# Nanobody variants against the molybdopterin synthase catalytic subunit

The site on the molybdopterin synthase catalytic subunit from Pentapetalae posed a mixed chemical problem. It combined a strand offering backbone hydrogen bonds, nonpolar side chains on helices and loops, and several acidic groups. A binder had to cover the oily surface without stranding the polar groups among it.

Target sequence: MNSEDKTLVEIVDENKQIELAKYINYVSAPQAGAIATFSGTTRDTFEGKTVVELRYEAYVPMAIRNLKSICSSARSSWDLHSIAVAHRVGLVPVGETSVFISVSATHRADALDACKFLIDEL

Starting nanobody (VHH, 123 residues): EVQLVESGGRLVRTGGSLRLSCAASGFTFSLYAMGWFRQAPGKEREVVAAISSGGWLITHASFVKGRFTISRDNAKNTVYLQMNSLKPEDTAVYYCAAIRSLFSFYRDEYDYWGQGTQVTVSS

The two are predicted to dock like this:
């Protein structure tokens, strides 16, 4: 299977929330017995203190190239079905998702290990 | 042994500029996201800016308001913070930090820290 056919990488515009179900549905398949996910969210406090307001900026063509390369590396190490990675730019409100990863595989060990690798490599 | 060594902090007048550098060694720099944090006396350490390992994703705290720019040079294992239009409120110890994943705004998620460099902005 061509890895690009089953890999989705997106940079999500500030005006949109990351729709988690979209990425989970993308990686779902009859042959995949496991889906592993990671959601990075903005916290409302840090050690009980107000979190500083932050803005994400991305160089989109470079971001897509790098994310695809990282996904390709994951496929060389684990037997995966589908991968979806989304990162939102701009201001991400407290409690909203800034980054979401979804990975499917036949076996849960592959899905979990690859999901962790993808988080670490971003 | 991992080392992060900040430099460039000094006394400057309001409106002045500084460029901070953080030289990294003891790890594969190109695989780490980097952040600049600051801590003023009596205040919590707070994120100023962060940059992904490949440089494709960056963030700046809103209080920066376009005055500071983070950048990195993976060939020199160095991350920079260009600070312009400095205000007395920017007086703090500035720390660089490294994380082996997508960068974070939260100090408790960073793996390695430098010792800090003092920036003092006078009236």
């Amino acid at each position: 299977m061509n890895s690009e056919d089953k890999t989705l990488v997106e940079i999500v515009d500030e005006n949109k929330q990351i729709e988690l179900a979209k990425y989970i549905n993308y990686v779902s398949a009859p042959q995949a017995g496991a889906i592993a996910t990671f959601s990075g969210t903005t916290r409302d406090t840090f050690e009980g203190k107000t979190v500083v307001e932050l803005r994400y900026e991305a160089y989109v063509p470079m971001a897509i190239r790098n994310l695809k390369s990282i996904c390709s590396s994951a496929r060389s190490s684990w037997d995966l079905h589908s991968i979806a990675v989304a990162h939102r730019v701009g201001l991400v409100p407290v409690g909203e998702t800034s980054v979401f990863i979804s990975v499917s595989a036949t076996h849960r060990a592959d899905a979990l290990d690859a999901c962790k690798f993808l988080i670490d490599e971003l | 042994e991992v080392q992060l060594v900040e430099s460039g902090g000094r006394l400057v007048r309001t409106g002045g500029s500084l460029r901070l550098s953080c030289a990294a060694s003891g790890f594969t720099f190109s695989l780490y996201a980097m952040g600049w944090f600051r801590q003023a006396p009596g205040k919590e350490r707070e994120v100023v800016a962060a940059i992904s390992s490949g440089g494709w994703l960056i963030t700046h705290a809103s209080f920066v308001k376009g005055r500071f720019t983070i950048s990195r040079d993976n060939a020199k294992n160095t991350v920079y913070l260009q600070m312009n239009s400095l205000k007395p409120e920017d007086t703090a110890v500035y720390y660089c930090a490294a994380i082996r994943s997508l960068f974070s705004f939260y100090r408790d998620e960073y793996d390695y820290w430098g010792q800090g460099t003092q920036v003092t902005v006078s009236s």

All structures, and all judgments of whether an edit strengthened, weakened or preserved binding, were computed rather than measured. Each mutant was made from and compared with the baseline, the best design up to that point. Edits refer to the binder, and numbering runs sequentially along each chain rather than by an antibody scheme.

## The CDR loops across the site

The binder was altered by L57E and Y106F, and its predicted grip was thereby loosened. Leu57 in CDR2 had rested against target Tyr56 and His87, and Tyr106 in CDR3 against target Arg43, Phe46 and Val51. The mutant could not be placed reliably. Burying a carboxylate or losing the tyrosine hydroxyl may have been costly, but the two effects were not separated.

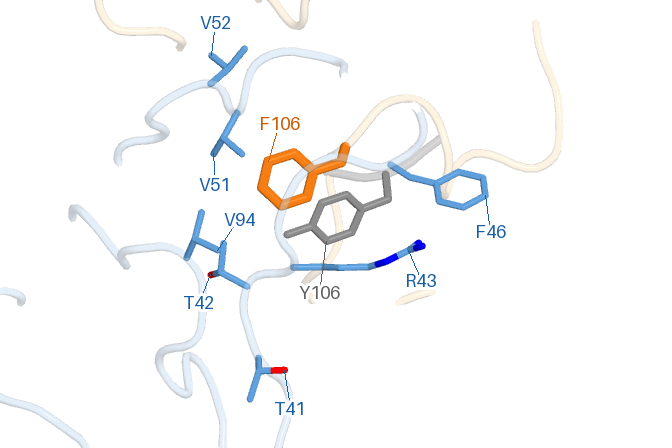
Y106F near target Arg43, Phe46 and Val51, with the old side chain gray, the new one orange and target residues blue. Throughout, dashed lines are the polar contacts of just the one model drawn; some don't hold up in repeat predictions, and the text doesn't count them.

Through S53R and W56K, CDR2 gained two positive charges, and predicted affinity fell sharply. Ser53 had only grazed target Glu121 and Leu122, whereas Trp56 had covered target Met62, Ala63, Asn66 and Leu67 and shared a backbone hydrogen bond with target Tyr59. No dependable complex emerged, plausibly because lysine suited that largely nonpolar helical patch poorly.

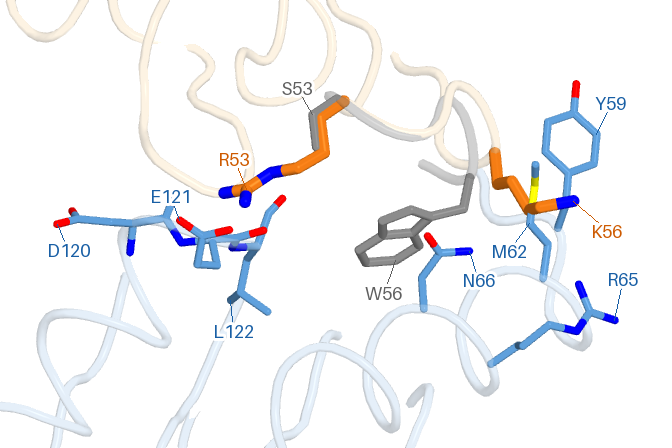
W56K and S53R laid onto the earlier pose, near target Met62, Asn66, Glu121 and Leu122.

The pair L31F and R100E was predicted to be detrimental relative to the baseline. Leu31 in CDR1 had made no lasting contact, while Arg100 in CDR3 had formed a salt bridge with target Glu121. The mutant's position was uncertain. Glutamate would have replaced attraction with repulsion, although a cost from Phe31 could not be excluded.

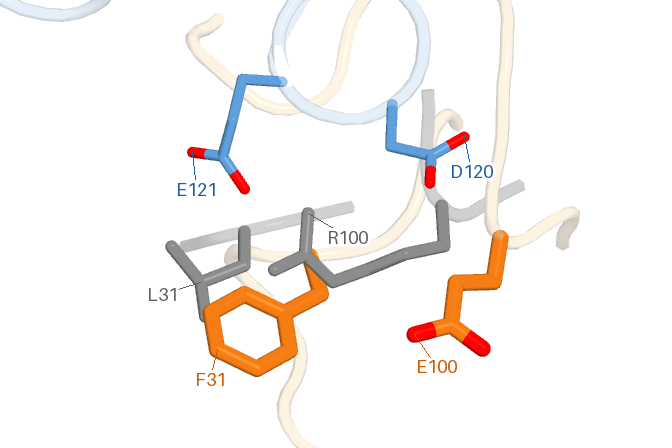
R100E and L31F with target Asp120 and Glu121.

## CDR2 between strand and helix

The edits L57K and T59Q loosened the binder's modelled hold. Leu57 had lain against target Tyr56 and His87, and Thr59 had hydrogen-bonded to the backbone of target Arg55. With no reliable structure of the mutant, a buried charge and a longer side chain beside the strand both remained possible causes.

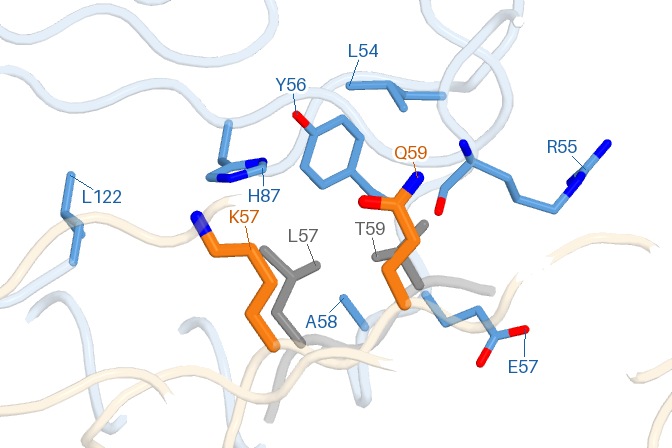
L57K and T59Q beside target Arg55, Tyr56 and His87.

With W56F and I58T, computed affinity fell. Trp56 had spanned the target helix, and Ile58 had leaned on target Glu57 while pairing with its backbone. The mutant had no well-defined placement. A smaller ring might have covered less of the helix, but this comparison alone could not assign the loss.

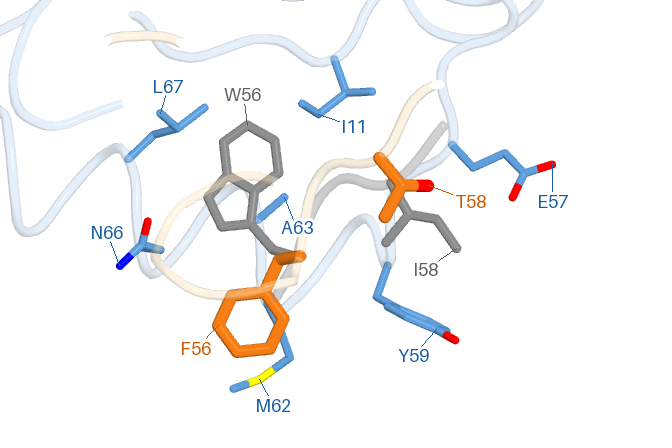
W56F and I58T with target Glu57, Tyr59, Met62 and Asn66.

W56K alone was predicted to be strongly detrimental. It removed the indole that had covered target Met62, Ala63, Asn66 and Leu67, and no trustworthy pose remained. This edit was thus sufficient for a large loss without S53R, probably because a flexible, charged chain could not replace a broad, flat ring.

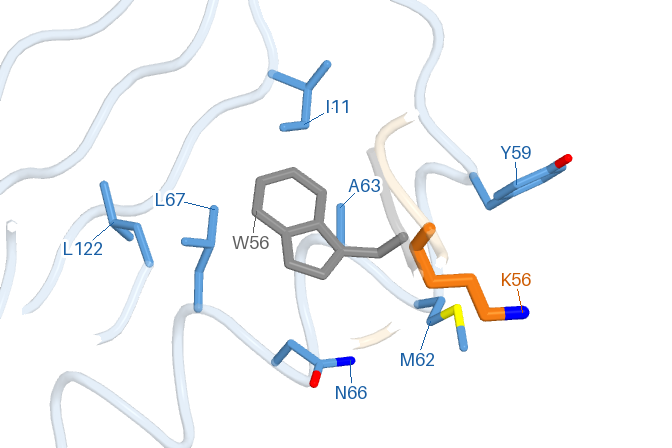
W56K laid onto the earlier pose, near target Met62, Ala63, Asn66 and Leu67.

The binder was altered by W56G, which loosened its predicted grip. Glycine could in principle have kept the backbone bond to target Tyr59, but it offered the helix no side chain, and the complex was poorly defined. The contacts did not explain why the loss was milder than with lysine.

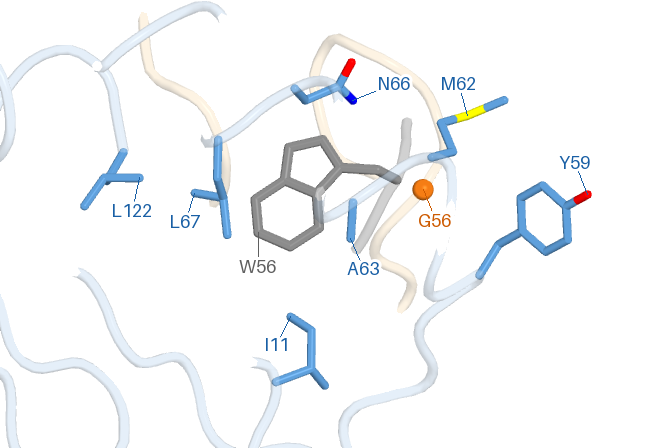
W56G facing target Tyr59, Met62, Ala63 and Leu67.

When I58T was made alone, predicted affinity rose, and this mutant became the baseline. Thr58 kept the backbone pairing with target Glu57 and replaced nonpolar contact with a further hydrogen bond to that residue. Binder His60 also gained a bond to Glu57, while Trp56 lost its backbone bond to target Tyr59. A hydroxyl presumably suited the acidic neighbor better, and the result implicated W56F in the earlier paired loss.

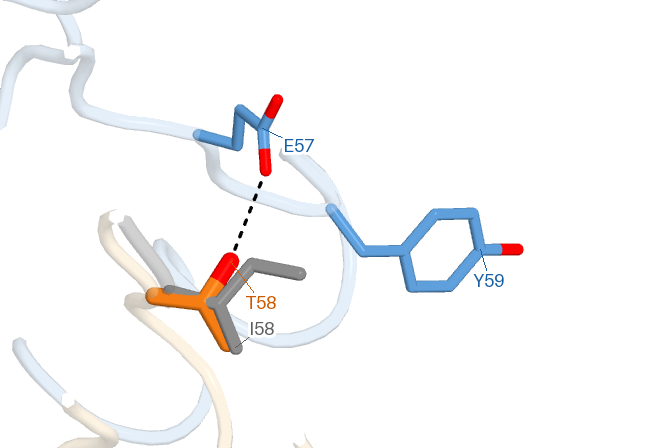
I58T beside target Glu57 and Tyr59.

## The helical patch and the acidic chain end

Together, G55L and S101Y were predicted to be strongly detrimental. Gly55 in CDR2 had just brushed target Met62, and Ser101 in CDR3 had sat against target Asp120. The mutant could not be positioned with confidence. Either larger residue might have crowded the interface, or the loop may have needed glycine's flexibility.

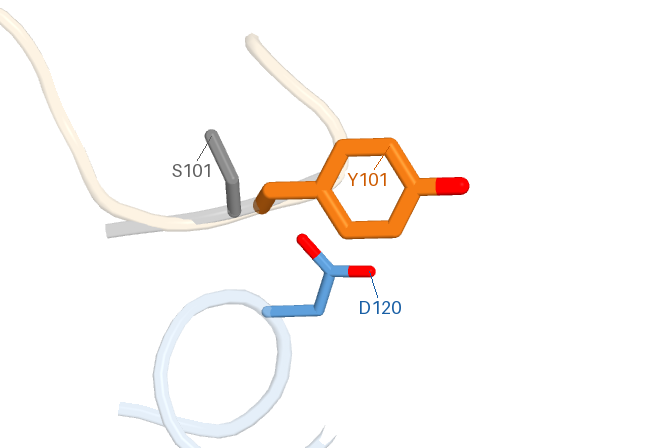
S101Y beside target Asp120.

The edit W56M greatly loosened the modelled grip. In this baseline, Trp56 touched target His87 and Leu122 as well as the four helix residues, and hydrogen-bonded to the Leu122 backbone. Methionine, which lacks both the ring and its NH donor, gave no reliable complex, suggesting that hydrophobicity alone was insufficient.

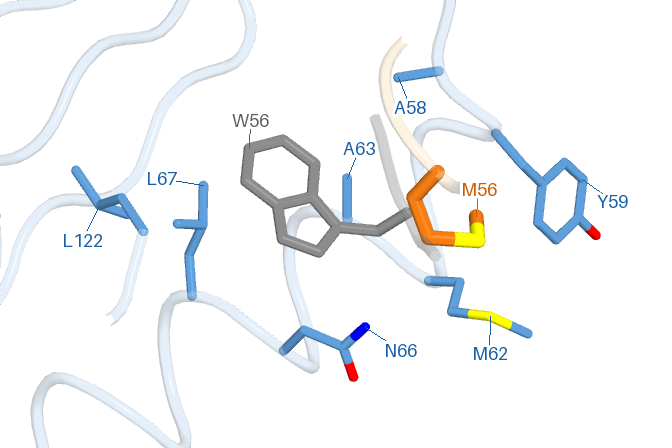
W56M among target Met62, Ala63, Asn66, Leu67 and Leu122.

Through L31R, CDR1 was modified, and computed affinity rose. Leu31 had scarcely reached target Glu121, whereas Arg31 formed a salt bridge with it. The long, cationic side chain apparently complemented this acidic edge of the site. L31R joined I58T in the baseline.

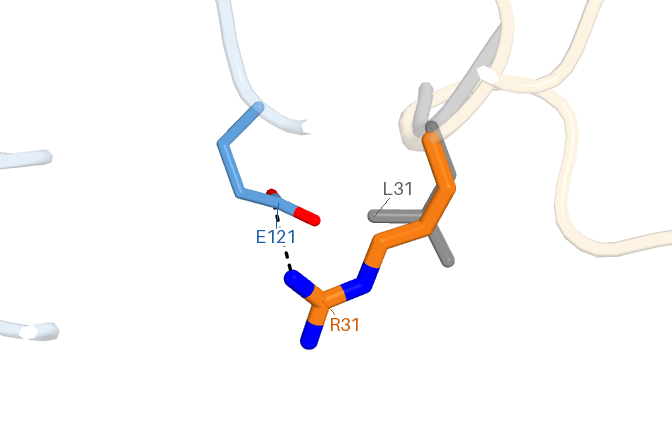
L31R with target Glu121.

L57I was expected to be strongly detrimental relative to that baseline. Leu57 had fitted against target Tyr56 and His87, and its isomer yielded no dependable pose. Because size and hydrophobicity were preserved, the likely difficulty was shape, since isoleucine branches closer to the backbone.

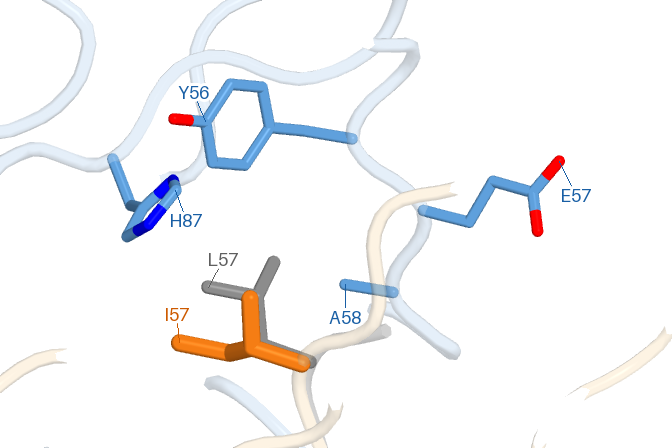
L57I beside target Tyr56 and His87.

The binder was altered by R100K, and its predicted hold weakened. Arg100 had formed both a salt bridge with target Glu121 and a hydrogen bond to the backbone of target Asp120. Lys100 made no persistent contact, and binder Trp56 lost touch with target His87. Arginine's reach and multiple donors seemed to matter beyond its charge.

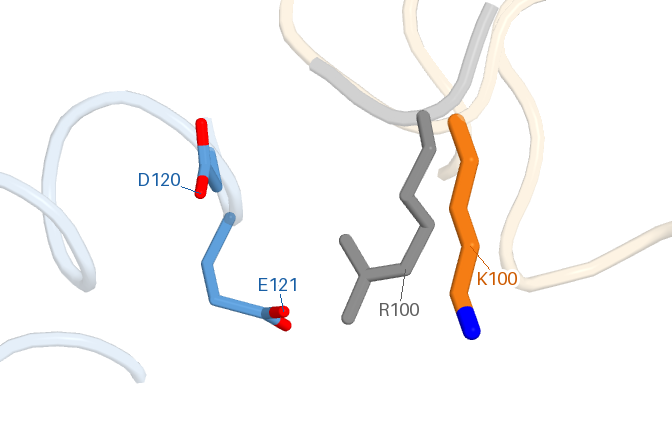
R100K with target Asp120 and Glu121.

## The strand edge and its neighbors

With T59Q alone, predicted affinity fell. Thr59 had bonded to the backbone of target Arg55 and touched target Tyr56. Gln59 lay against target Leu54 and Tyr56 without that bond, and binder Thr58 lost its side-chain bond to target Glu57. The longer residue may have disturbed the fit along the strand.

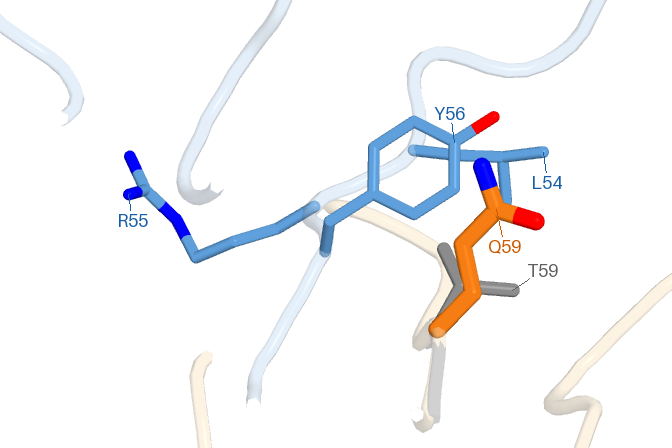
T59Q along target Leu54, Arg55 and Tyr56.

The combination of T58N and T59Q was predicted to be strongly detrimental. Asn58 kept only the backbone pairing with target Glu57, and Gln59 touched target Leu54, Arg55 and Tyr56 without threonine's hydrogen bond. Binder Leu57 gained contact with target Ala58, but binder Val47 and Trp56 parted from target Val52 and His87, respectively. The larger loss than with T59Q alone suggested that asparagine substituted poorly for Thr58.

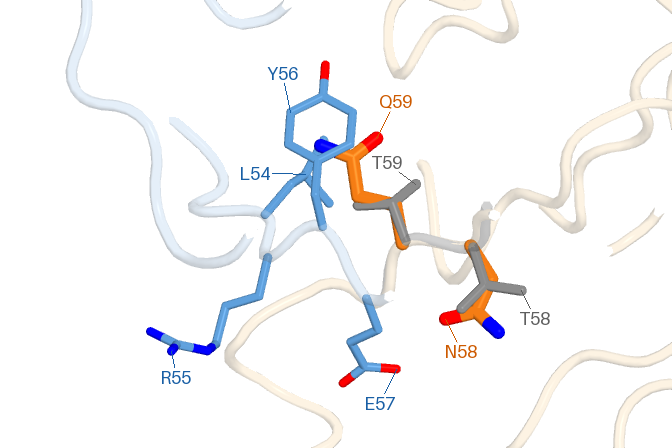
T59Q and T58N along target Leu54, Arg55, Tyr56 and Glu57.

Made as a single edit, W56F greatly loosened the computed grip. Trp56 had reached from the target helix to target His87 and Leu122, and the mutant could not be placed reliably. Aromatic character was apparently not enough without the full indole.

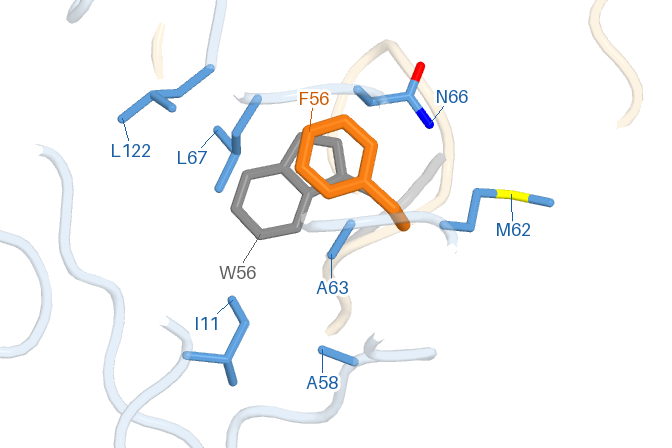
W56F among target Met62, Ala63, Asn66, Leu67 and Leu122.

Through S53K and T59A, CDR2 was modified, and predicted affinity rose. Where Ser53 had hardly met the target, Lys53 lay along target Glu121 and Leu122 and hydrogen-bonded to the Asp120 backbone. Ala59 gave up the bond to target Arg55 but touched Leu54 as well as Tyr56. These contacts seemingly outweighed a new like-charge approach between binder Glu44 and target Glu47. Both edits entered the baseline, and neither could be credited alone.

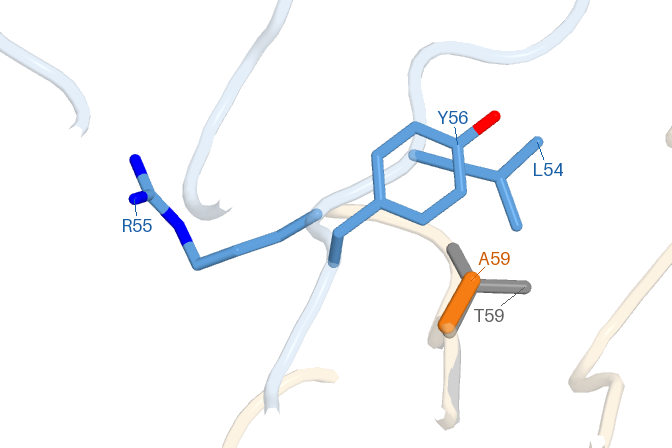
T59A beside target Leu54, Arg55 and Tyr56.

A59Y was predicted to be strongly detrimental. Tyr59 kept contact with target Leu54 but exchanged Tyr56 for Arg55. In the binder framework, Glu44 lost its packing against target Lys49, and Val47 separated from target Val52 and Leu54. The bulky ring probably wedged the surfaces apart, consistent with the glutamine result.

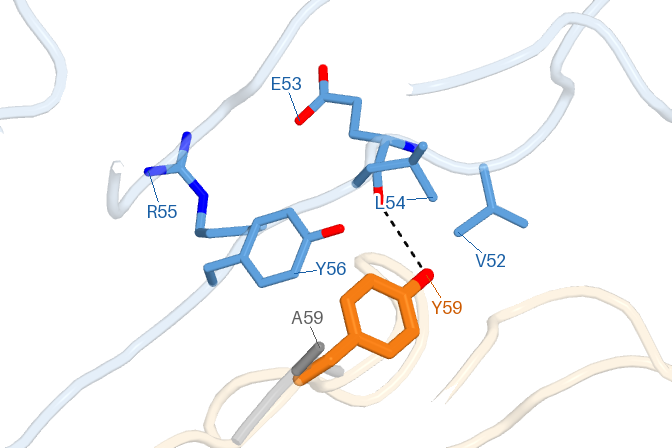
A59Y along target Val52, Leu54, Arg55 and Tyr56.

## The whole interface

The best design carried L31R, S53K, I58T and T59A. It was predicted to bind far better than the starting nanobody, with a confidently modelled interface.

Final sequence: EVQLVESGGRLVRTGGSLRLSCAASGFTFSRYAMGWFRQAPGKEREVVAAISKGGWLTAHASFVKGRFTISRDNAKNTVYLQMNSLKPEDTAVYYCAAIRSLFSFYRDEYDYWGQGTQVTVSS

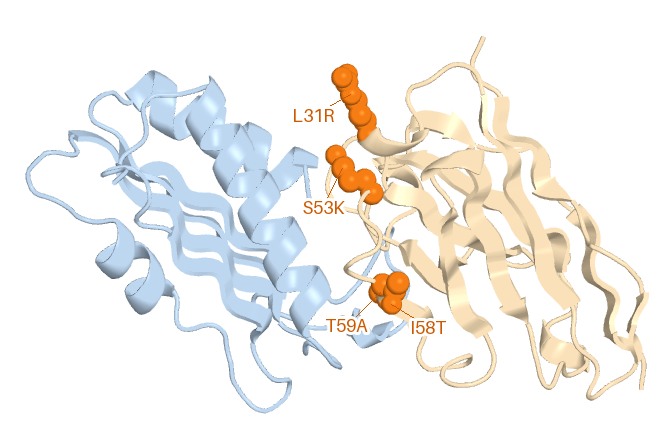
The final complex, with the target pale blue, the binder pale orange and side chains that differ from the start as orange spheres.

The predictions favored an interface built around CDR2, with Trp56 covering the target's helical patch and Leu57 against target Tyr56 and His87. Binder Thr58, His60 and Ser62 paired with the backbones of target Glu57, Arg55 and Glu53. Along this strand, threonine was preferred at binder position 58 and a small residue at 59. Binder Phe103, Phe105 and Tyr106 added aromatic packing around target Tyr56, Leu54 and Phe46, although none was tested alone.

Near target Asp120 and Glu121, the predictions favored long, basic binder side chains: Arg31, Arg100 and, together with Ala59, Lys53. Of the three, only Lys53 showed steady contacts in the final model, so the arginines may contribute general charge complementarity more than fixed salt bridges. The predictions argued against replacing binder Trp56 or Leu57, even conservatively, and against bulk at position 59. On the weaker evidence of paired edits, they also disfavored an acid at 100 and large residues at 55 and 101.